Researcher: The target is the endoribonuclease YbeY from an Armatimonadota bacterium.

Its sequence: MKHRVLISNSTKRRPRTAPMREALEAMLDSEDQPPSEISILLTDADGIRRLNRGYRGIDHPTDVLSFPLGDGPEVSELQMLGDIAICLPVADKQAANNGIPLETELACLAVHGGLHLLGYDHRTEADRRAMNDKMNRIVASVGLIPAVAWSSNYSVRS

The starting minibinder, of 82 residues: MSKEERRKKLVRAYFAQLQIRALILKAKMKEDEGGEDYEDDIEELEEVRKKLKDAENSDEEATKKALKEARKVIAEVNEELQ

Predicted structure:
């Protein structure tokens, strides 16, 4: 069985999504994960704001949110890792600020969210650097060029 | 179930509803492009979306059951529309 990355897009924008799928699959392989499922929703500022308010109590848009499932459900042969939401308008602004194409920024956000689903965090500066290094290696492994000083608005879980 | 746990399940139900709306939109776009007829898939997606909305006004077990069913349908239709 292979990994399954479910990508849904509730916006009218249609960016290329193959790079972020490939990056997430590469992340799962590099982390020695069994066949796993991750779902990604590309949404707008209103959609992610409502998710952020409901999940973290913060009524504000953010670039990415992760919703870990913990133990996988009994109905699937795949390890159900959880869900990721990405805000396209925020990703556009961040890609411009980072000097990279939108598709590269989406791959970075997806891998960042995926590493959170795997239990990584950045409570300390050392954790943040290690997580960013891992994300950069994964994104590079699928032929993308990430930003030198990439960072996410998504803060540590707390 | 705690108030916090109920809230997080409702957020996941909302997330799933956004996924369903996205897939219905994609199915209709593919129909407009002269592709296959996706009416059965759209109907199934609408059925699970209704179950999710109904579960929001019910208990944790109903929400859990509706989410489990919705994830199956979402995955199946997502693969079909790729």
């Amino acid at each position: 069985m292979k990994h399954r990355v479910l990508i849904s897009n509730s916006t009218k924008r249609r960016p290329r999504t193959a790079p972020m799928r490939e990056a997430l699959e590469a992340m799962l392989d590099s982390e020695d994960q069994p066949p796993s499922e991750i779902s990604i929703l590309l949404t707008d500022a209103d959609g992610i704001r409502r998710l952020n308010r409901g999940y973290r109590g913060i009524d504000h848009p953010t670039d990415v949110l992760s919703f870990p499932l913990g133990d996988g459900p009994e109905v699937s042969e795949l390890q159900m890792l959880g869900d990721i939401a990405i805000c396209l308008p925020v990703a556009d602004k961040q890609a411009a600020n980072n000097g990279i194409p939108l598709e590269t920024e989406l791959a970075c956000l997806a891998v960042h969210g995926g590493l959170h689903l795997l239990g990584y965090d950045h409570r300390t500066e050392a954790d943040r650097r290690a997580m960013n290094d891992k994300m950069n290696r994964i994104v590079a492994s699928v032929g993308l060029i990430p930003a030198v000083a990439w960072s996410s608005n998504y803060s540590v879980r707390s | 179930m705690s108030k916090e746990e109920r809230r997080k399940k409702l957020v996941r139900a909302y997330f799933a509803q956004l996924q369903i709306r996205a897939l219905i939109l994609k199915a209709k776009m593919k129909e407009d492009e002269g592709g296959e007829d996706y009416e059965d898939d759209i109907e199934e997606l609408e059925e699970v979306r209704k179950k999710l909305k109904d579960a929001e006004n019910s208990d944790e077990e109903a929400t859990k059951k509706a989410l489990k069913e919705a994830r199956k349908v979402i995955a199946e239709v997502n693969e079909e529309l790729q």

Where does it sit?

Modeller: Binder helix 1 lies across target strand residues S8, L41, F67 and D83 and helical residues L51 and Y55. Binder helix 3 meets the target strand around R4 to I7. All structures and binding outcomes here are computed, not measured.

Researcher: The start is our first reference, and all mutations are in the binder. Predict the consequence of L to A at position 25, where leucine grazes target T11 and R14.

Modeller: Stronger engagement is predicted, and this design becomes the reference. Alanine makes no lasting contact, so contacts don't explain the gain.

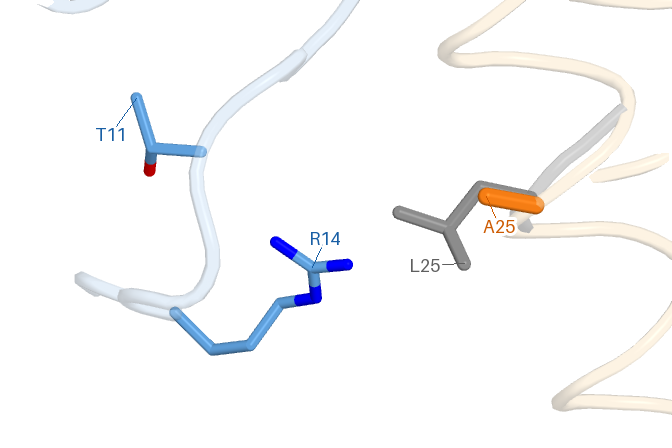
L to A at position 25 near target T11 and R14, with the old side chain gray, the new orange and target residues blue. Dashes in these pictures mark polar contacts in a single prediction; the description keeps to bonds found in a majority of the models.

Researcher: Binder A75 brushes target R4 and L6. Would A to R at position 75 lose grip?

Modeller: No, its modelled grip stays about the same, so the reference stands. Arginine forms a salt bridge with target E37, perhaps offset by the like charge of target R4.

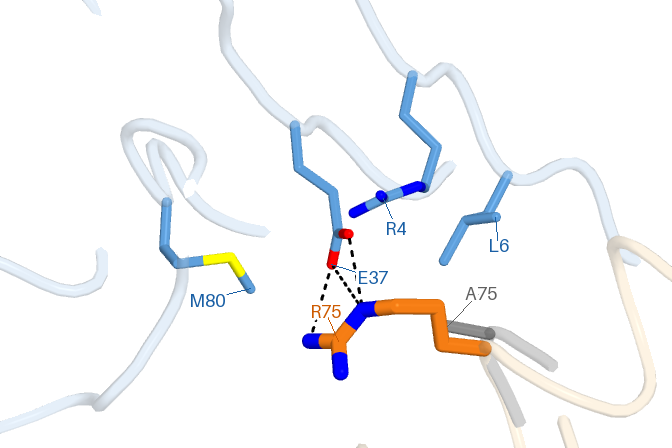
A to R at position 75, with target R4, L6 and E37.

Researcher: Verdict on L to A at position 23, which lightly touches target S8?

Modeller: Detrimental in the prediction, so leucine stays. That touch disappears, as do binder N78's hydrogen bond to target I7 and binder E79's contact with target R4. Leucine may help seat both helices.

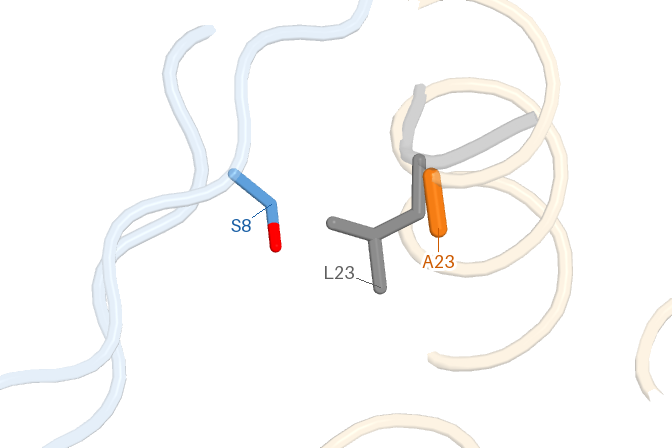
L to A at position 23, with target S8.

Researcher: Binder A22 rests against target S8, N9 and S10. Is A to G at position 22 worth synthesizing for tighter binding?

Modeller: Yes, tighter binding is predicted, and this becomes the reference. Glycine only skims target N9 and S10. Removing the methyl group may relieve crowding.

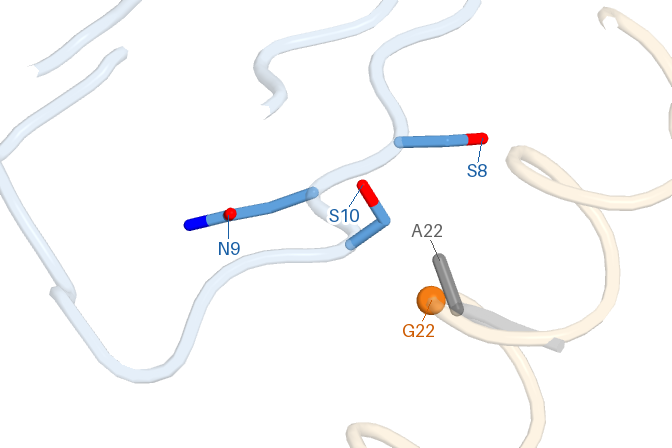
A to G at position 22, with target S8, N9 and S10.

Researcher: Predict the consequence of K to L at position 8, which leans on target Y55.

Modeller: No change in engagement is expected, so lysine stays. Leucine meets the same ring, which presumably accepts either hydrocarbon chain.

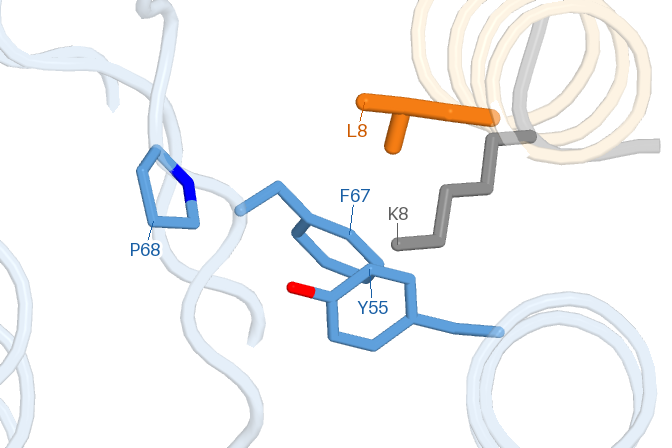
K to L at position 8, with target Y55, F67 and P68.

Researcher: Binder Q19 lies against target S8. Would Q to T at position 19 loosen the grip?

Modeller: No, predicted grip is similar, and glutamine stays. Threonine keeps the contact and adds a backbone hydrogen bond to that serine, apparently worth little here.

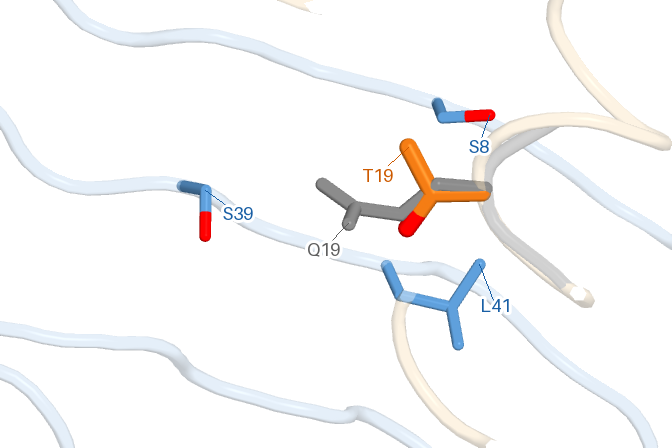
Q to T at position 19, with target S8, S39 and L41.

Researcher: Take R to K at position 12, A to R at position 75 and N to Y at position 78. Binder R12 meets target F67, P68 and D83; the alanine grazes target R4 and L6; the asparagine contacts target L6 and I7. Verdict?

Modeller: Neutral as modelled, so none is kept. Lysine loses the salt bridge to target D83, arginine gains one to target E37, and tyrosine hydrogen-bonds to the target backbone at V5 and I7. Gains and losses may cancel.

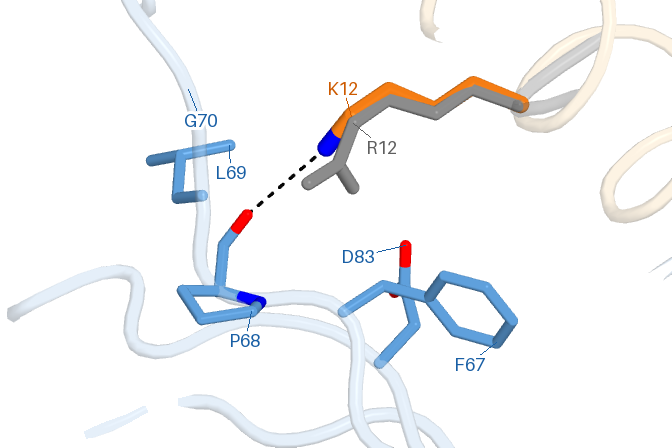
R to K at position 12, with target F67, P68 and D83.

Researcher: Is E to D at position 79, which contacts target R4, worth making?

Modeller: Probably not; predicted binding looks unchanged, and glutamate stays. Aspartate forms a salt bridge with that arginine, but either acid may offer similar attraction.

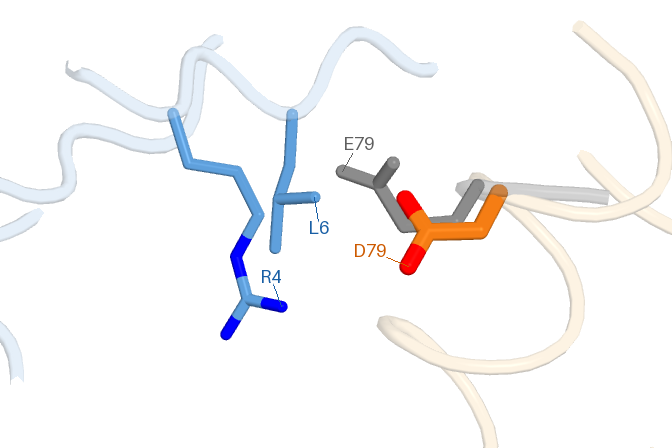
E to D at position 79, with target R4 and L6.

Researcher: Predict the consequence of K to N at position 8, R to A at position 12 and E to T at position 56. The lysine touches target Y55, the arginine target F67, P68 and D83, and the glutamate just reaches target R50.

Modeller: Engagement is expected to hold level, so the reference stands. Asparagine still meets target Y55, while the other two lose steady contact. Binder R12 seems less important than it looks.

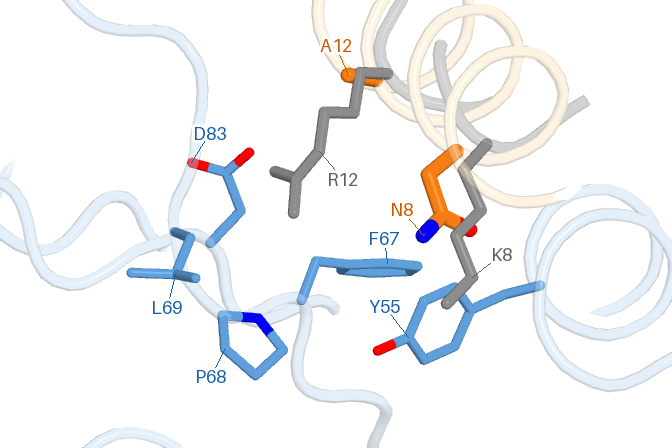
R to A at position 12 and K to N at position 8, with target Y55, F67 and D83.

Researcher: Consider F to Y at position 15, Q to M at position 19 and N to H at position 78. The phenylalanine nestles among target L41, L51, F67 and D83 to A85. The glutamine meets target S8, and the asparagine target L6 and I7. Would this design lose grip?

Modeller: No, its predicted grip tightens, making it the reference. Tyrosine keeps the ring contacts and adds hydrogen bonds to target S39 and the target backbone at S39, L41 and I84. Methionine reaches target L41, histidine lies against target L6 and I7, and the backbones of binder M19 and L23 bond to target S8. A well-satisfied hydroxyl plausibly helps, but no mutation can be credited alone.

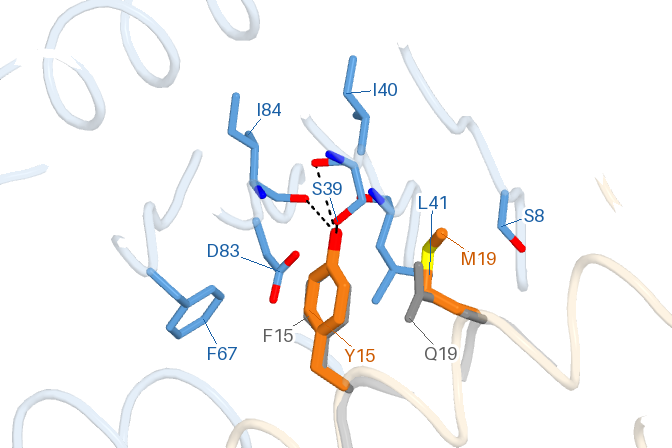
F to Y at position 15 and Q to M at position 19, with target S8, S39, L41 and I84.

Researcher: Verdict on K to A at position 72, which has no lasting target contact?

Modeller: Predicted neutral, and not kept. Alanine makes none either, probably being too far away.

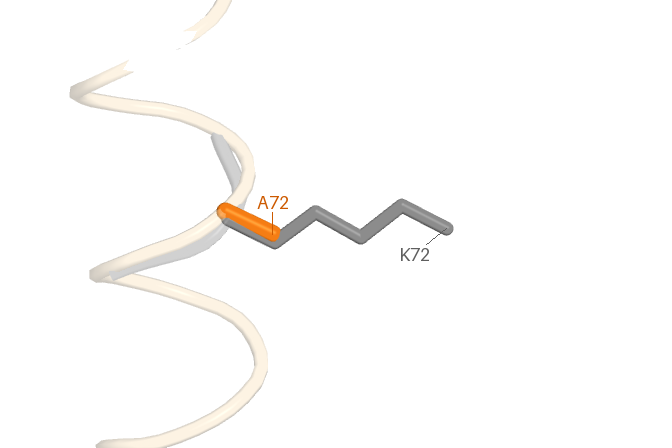
K to A at position 72, with no target residue near enough to draw.

Researcher: Is E to H at position 56, which grazes target R50, worth synthesizing?

Modeller: Probably not; computed binding is about equal, so glutamate stays. That contact goes, as does binder R7's hydrogen bond to target G54, suggesting neither is decisive.

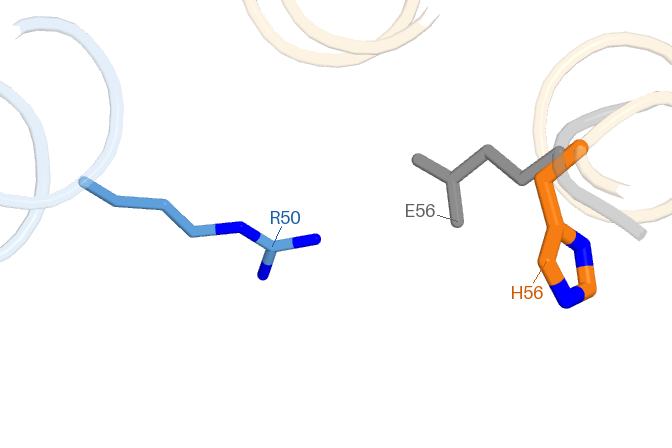
E to H at position 56, with target R50.

Researcher: Predict the consequence of A to M at position 25, A to R at position 75 and E to D at position 79. The first alanine now brushes target R14, the second target R4 and L6, and the glutamate has no steady partner.

Modeller: No change in engagement is predicted, so none carries forward. Methionine meets target S10, arginine pairs with target E37 and aspartate with target R4. Repulsion between the arginines, and binder L23's lost packing against target S8, may offset these.

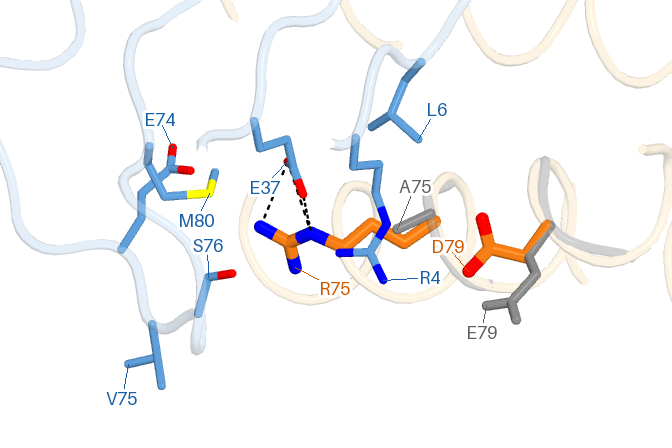
A to R at position 75 and E to D at position 79, with target R4, E37 and M80.

Researcher: Would A to R at position 75 alone loosen this reference's grip? The alanine still skims target R4 and L6.

Modeller: No, modelled grip is unchanged, and alanine stays. Again, attraction to target E37 may be balanced by repulsion from target R4.

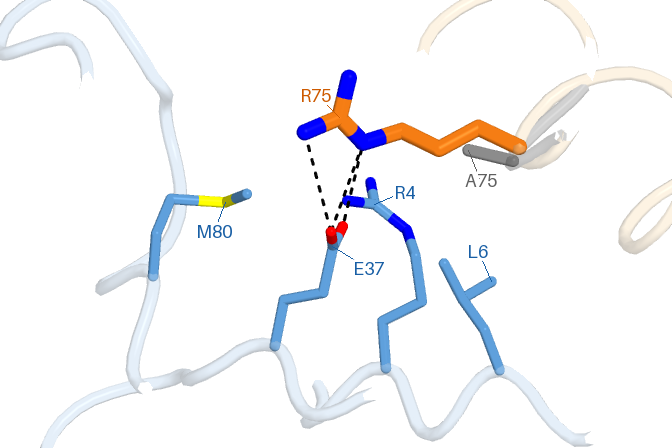
A to R at position 75, with target R4, E37 and M80.

Researcher: Verdict on L to A at position 18, which rests on target L41?

Modeller: Neutral by prediction; leucine stays. Alanine still reaches that residue, so bulk seems optional.

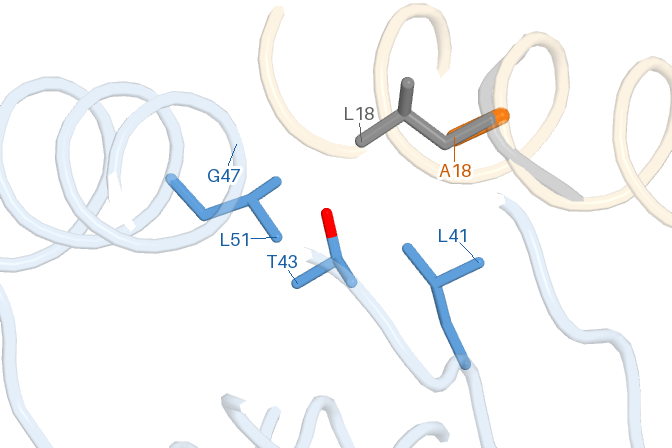
L to A at position 18, with target L41, T43 and L51.

Researcher: Binder M29 lies along target R14. Is M to D at position 29 worth making?

Modeller: Probably not; expected binding is similar, so methionine stays. A salt bridge replaces the packing, perhaps only repaying the cost of stripping water from the charges.

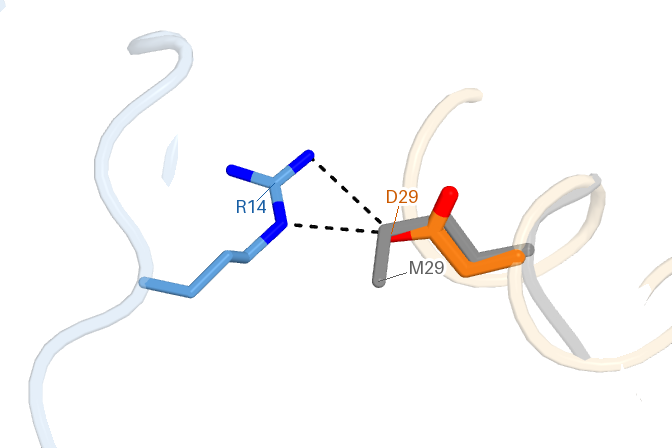
M to D at position 29, with target R14.

Researcher: Binder R12 touches target F67 and L69, bonds to the target backbone at F67 and P68, and pairs with target D83. Predict the consequence of R to I at position 12.

Modeller: Predicted engagement is about the same, and arginine stays. Isoleucine keeps only the packing against target F67, again suggesting those polar links add little overall.

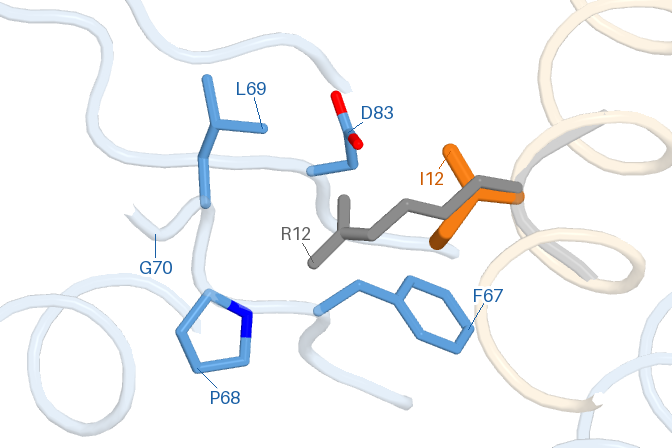
R to I at position 12, with target F67, P68 and D83.

Researcher: Binder H78 contacts target L6 and I7, bonding to the latter's backbone. Would H to Y at position 78 lose grip?

Modeller: No, computed grip holds level, and histidine stays. Tyrosine packs similarly and bonds to the backbone of target V5 instead, apparently an even trade.

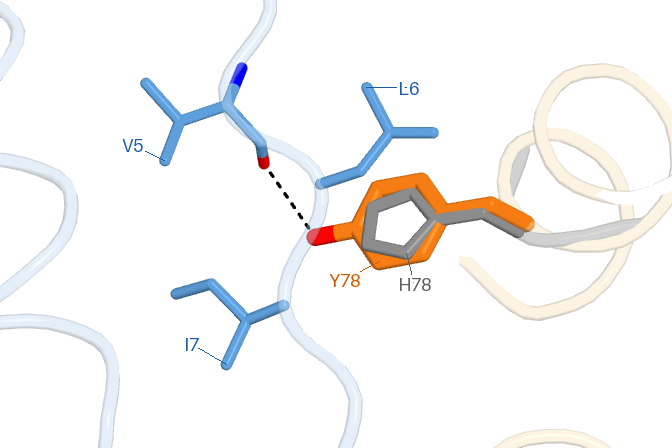
H to Y at position 78, with target V5, L6 and I7.

Researcher: Take V to L at position 11, Y to M at position 15 and G to H at position 22. The valine meets target L51, G54, Y55 and F67, the tyrosine is hydrogen-bonded in its pocket, and the glycine skims target S8 to S10. Verdict?

Modeller: Strongly detrimental in the prediction, so none is kept. Leucine retains valine's partners, but methionine loses all of tyrosine's hydrogen bonds and its contacts with target I84 and A85. Histidine presses against target S8 and N9, bonding to the latter, while binder M19 and L23 lose their bonds to target S8. Both the missing ring and crowding at position 22 could contribute; the effects aren't separable.

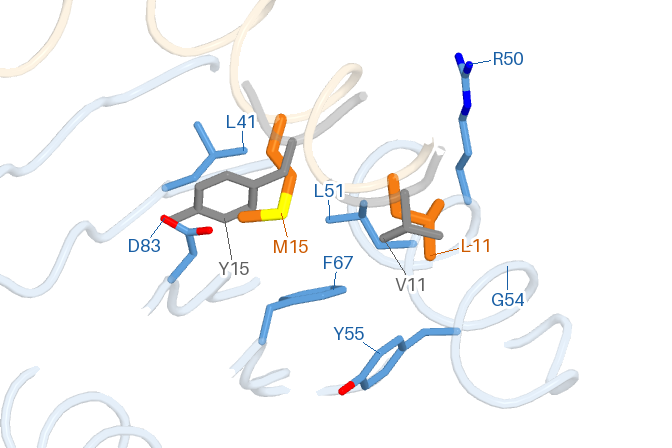
Y to M at position 15 and V to L at position 11, with target L41, L51, Y55 and F67.

Researcher: Which design is best overall?

Modeller: The one carrying binder Y15, M19, G22, A25 and H78. It is predicted to bind far better than the start, with a confidently modelled interface.

Its sequence: MSKEERRKKLVRAYYAQLMIRGLIAKAKMKEDEGGEDYEDDIEELEEVRKKLKDAENSDEEATKKALKEARKVIAEVHEELQ

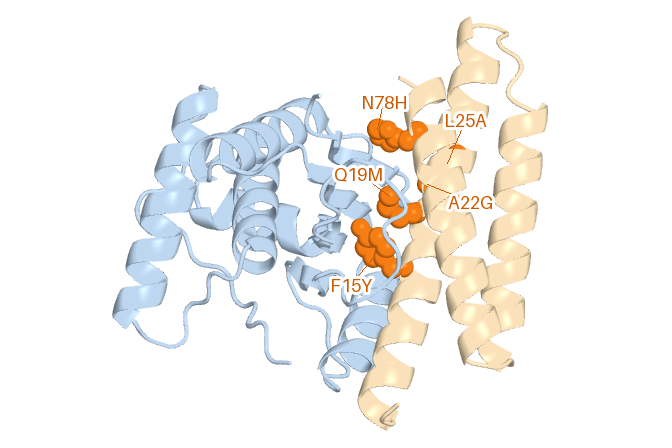
The whole final complex, target pale blue and binder pale orange, with side chains that differ from the start as orange spheres.

Researcher: What does this target want from a binder?

Modeller: The predictions favor an aromatic ring at binder position 15, flanked by V11 and Y14, over the hydrophobic patch of target L41, L51 and F67. Tyrosine there is favored as a set with methionine at 19 and histidine at 78, although tyrosine serves equally at 78. They also favor small binder residues, glycine at 22 and alanine at 25, with leucine retained at 23.

Binder positions 8, 12, 18, 56 and 72 tolerate the changes tried, and extra salt bridges from 29, 75 or 79 bring no predicted gain. The predictions argue against trimming position 23 to alanine, and most strongly against replacing the ring at 15 while enlarging 11 and 22.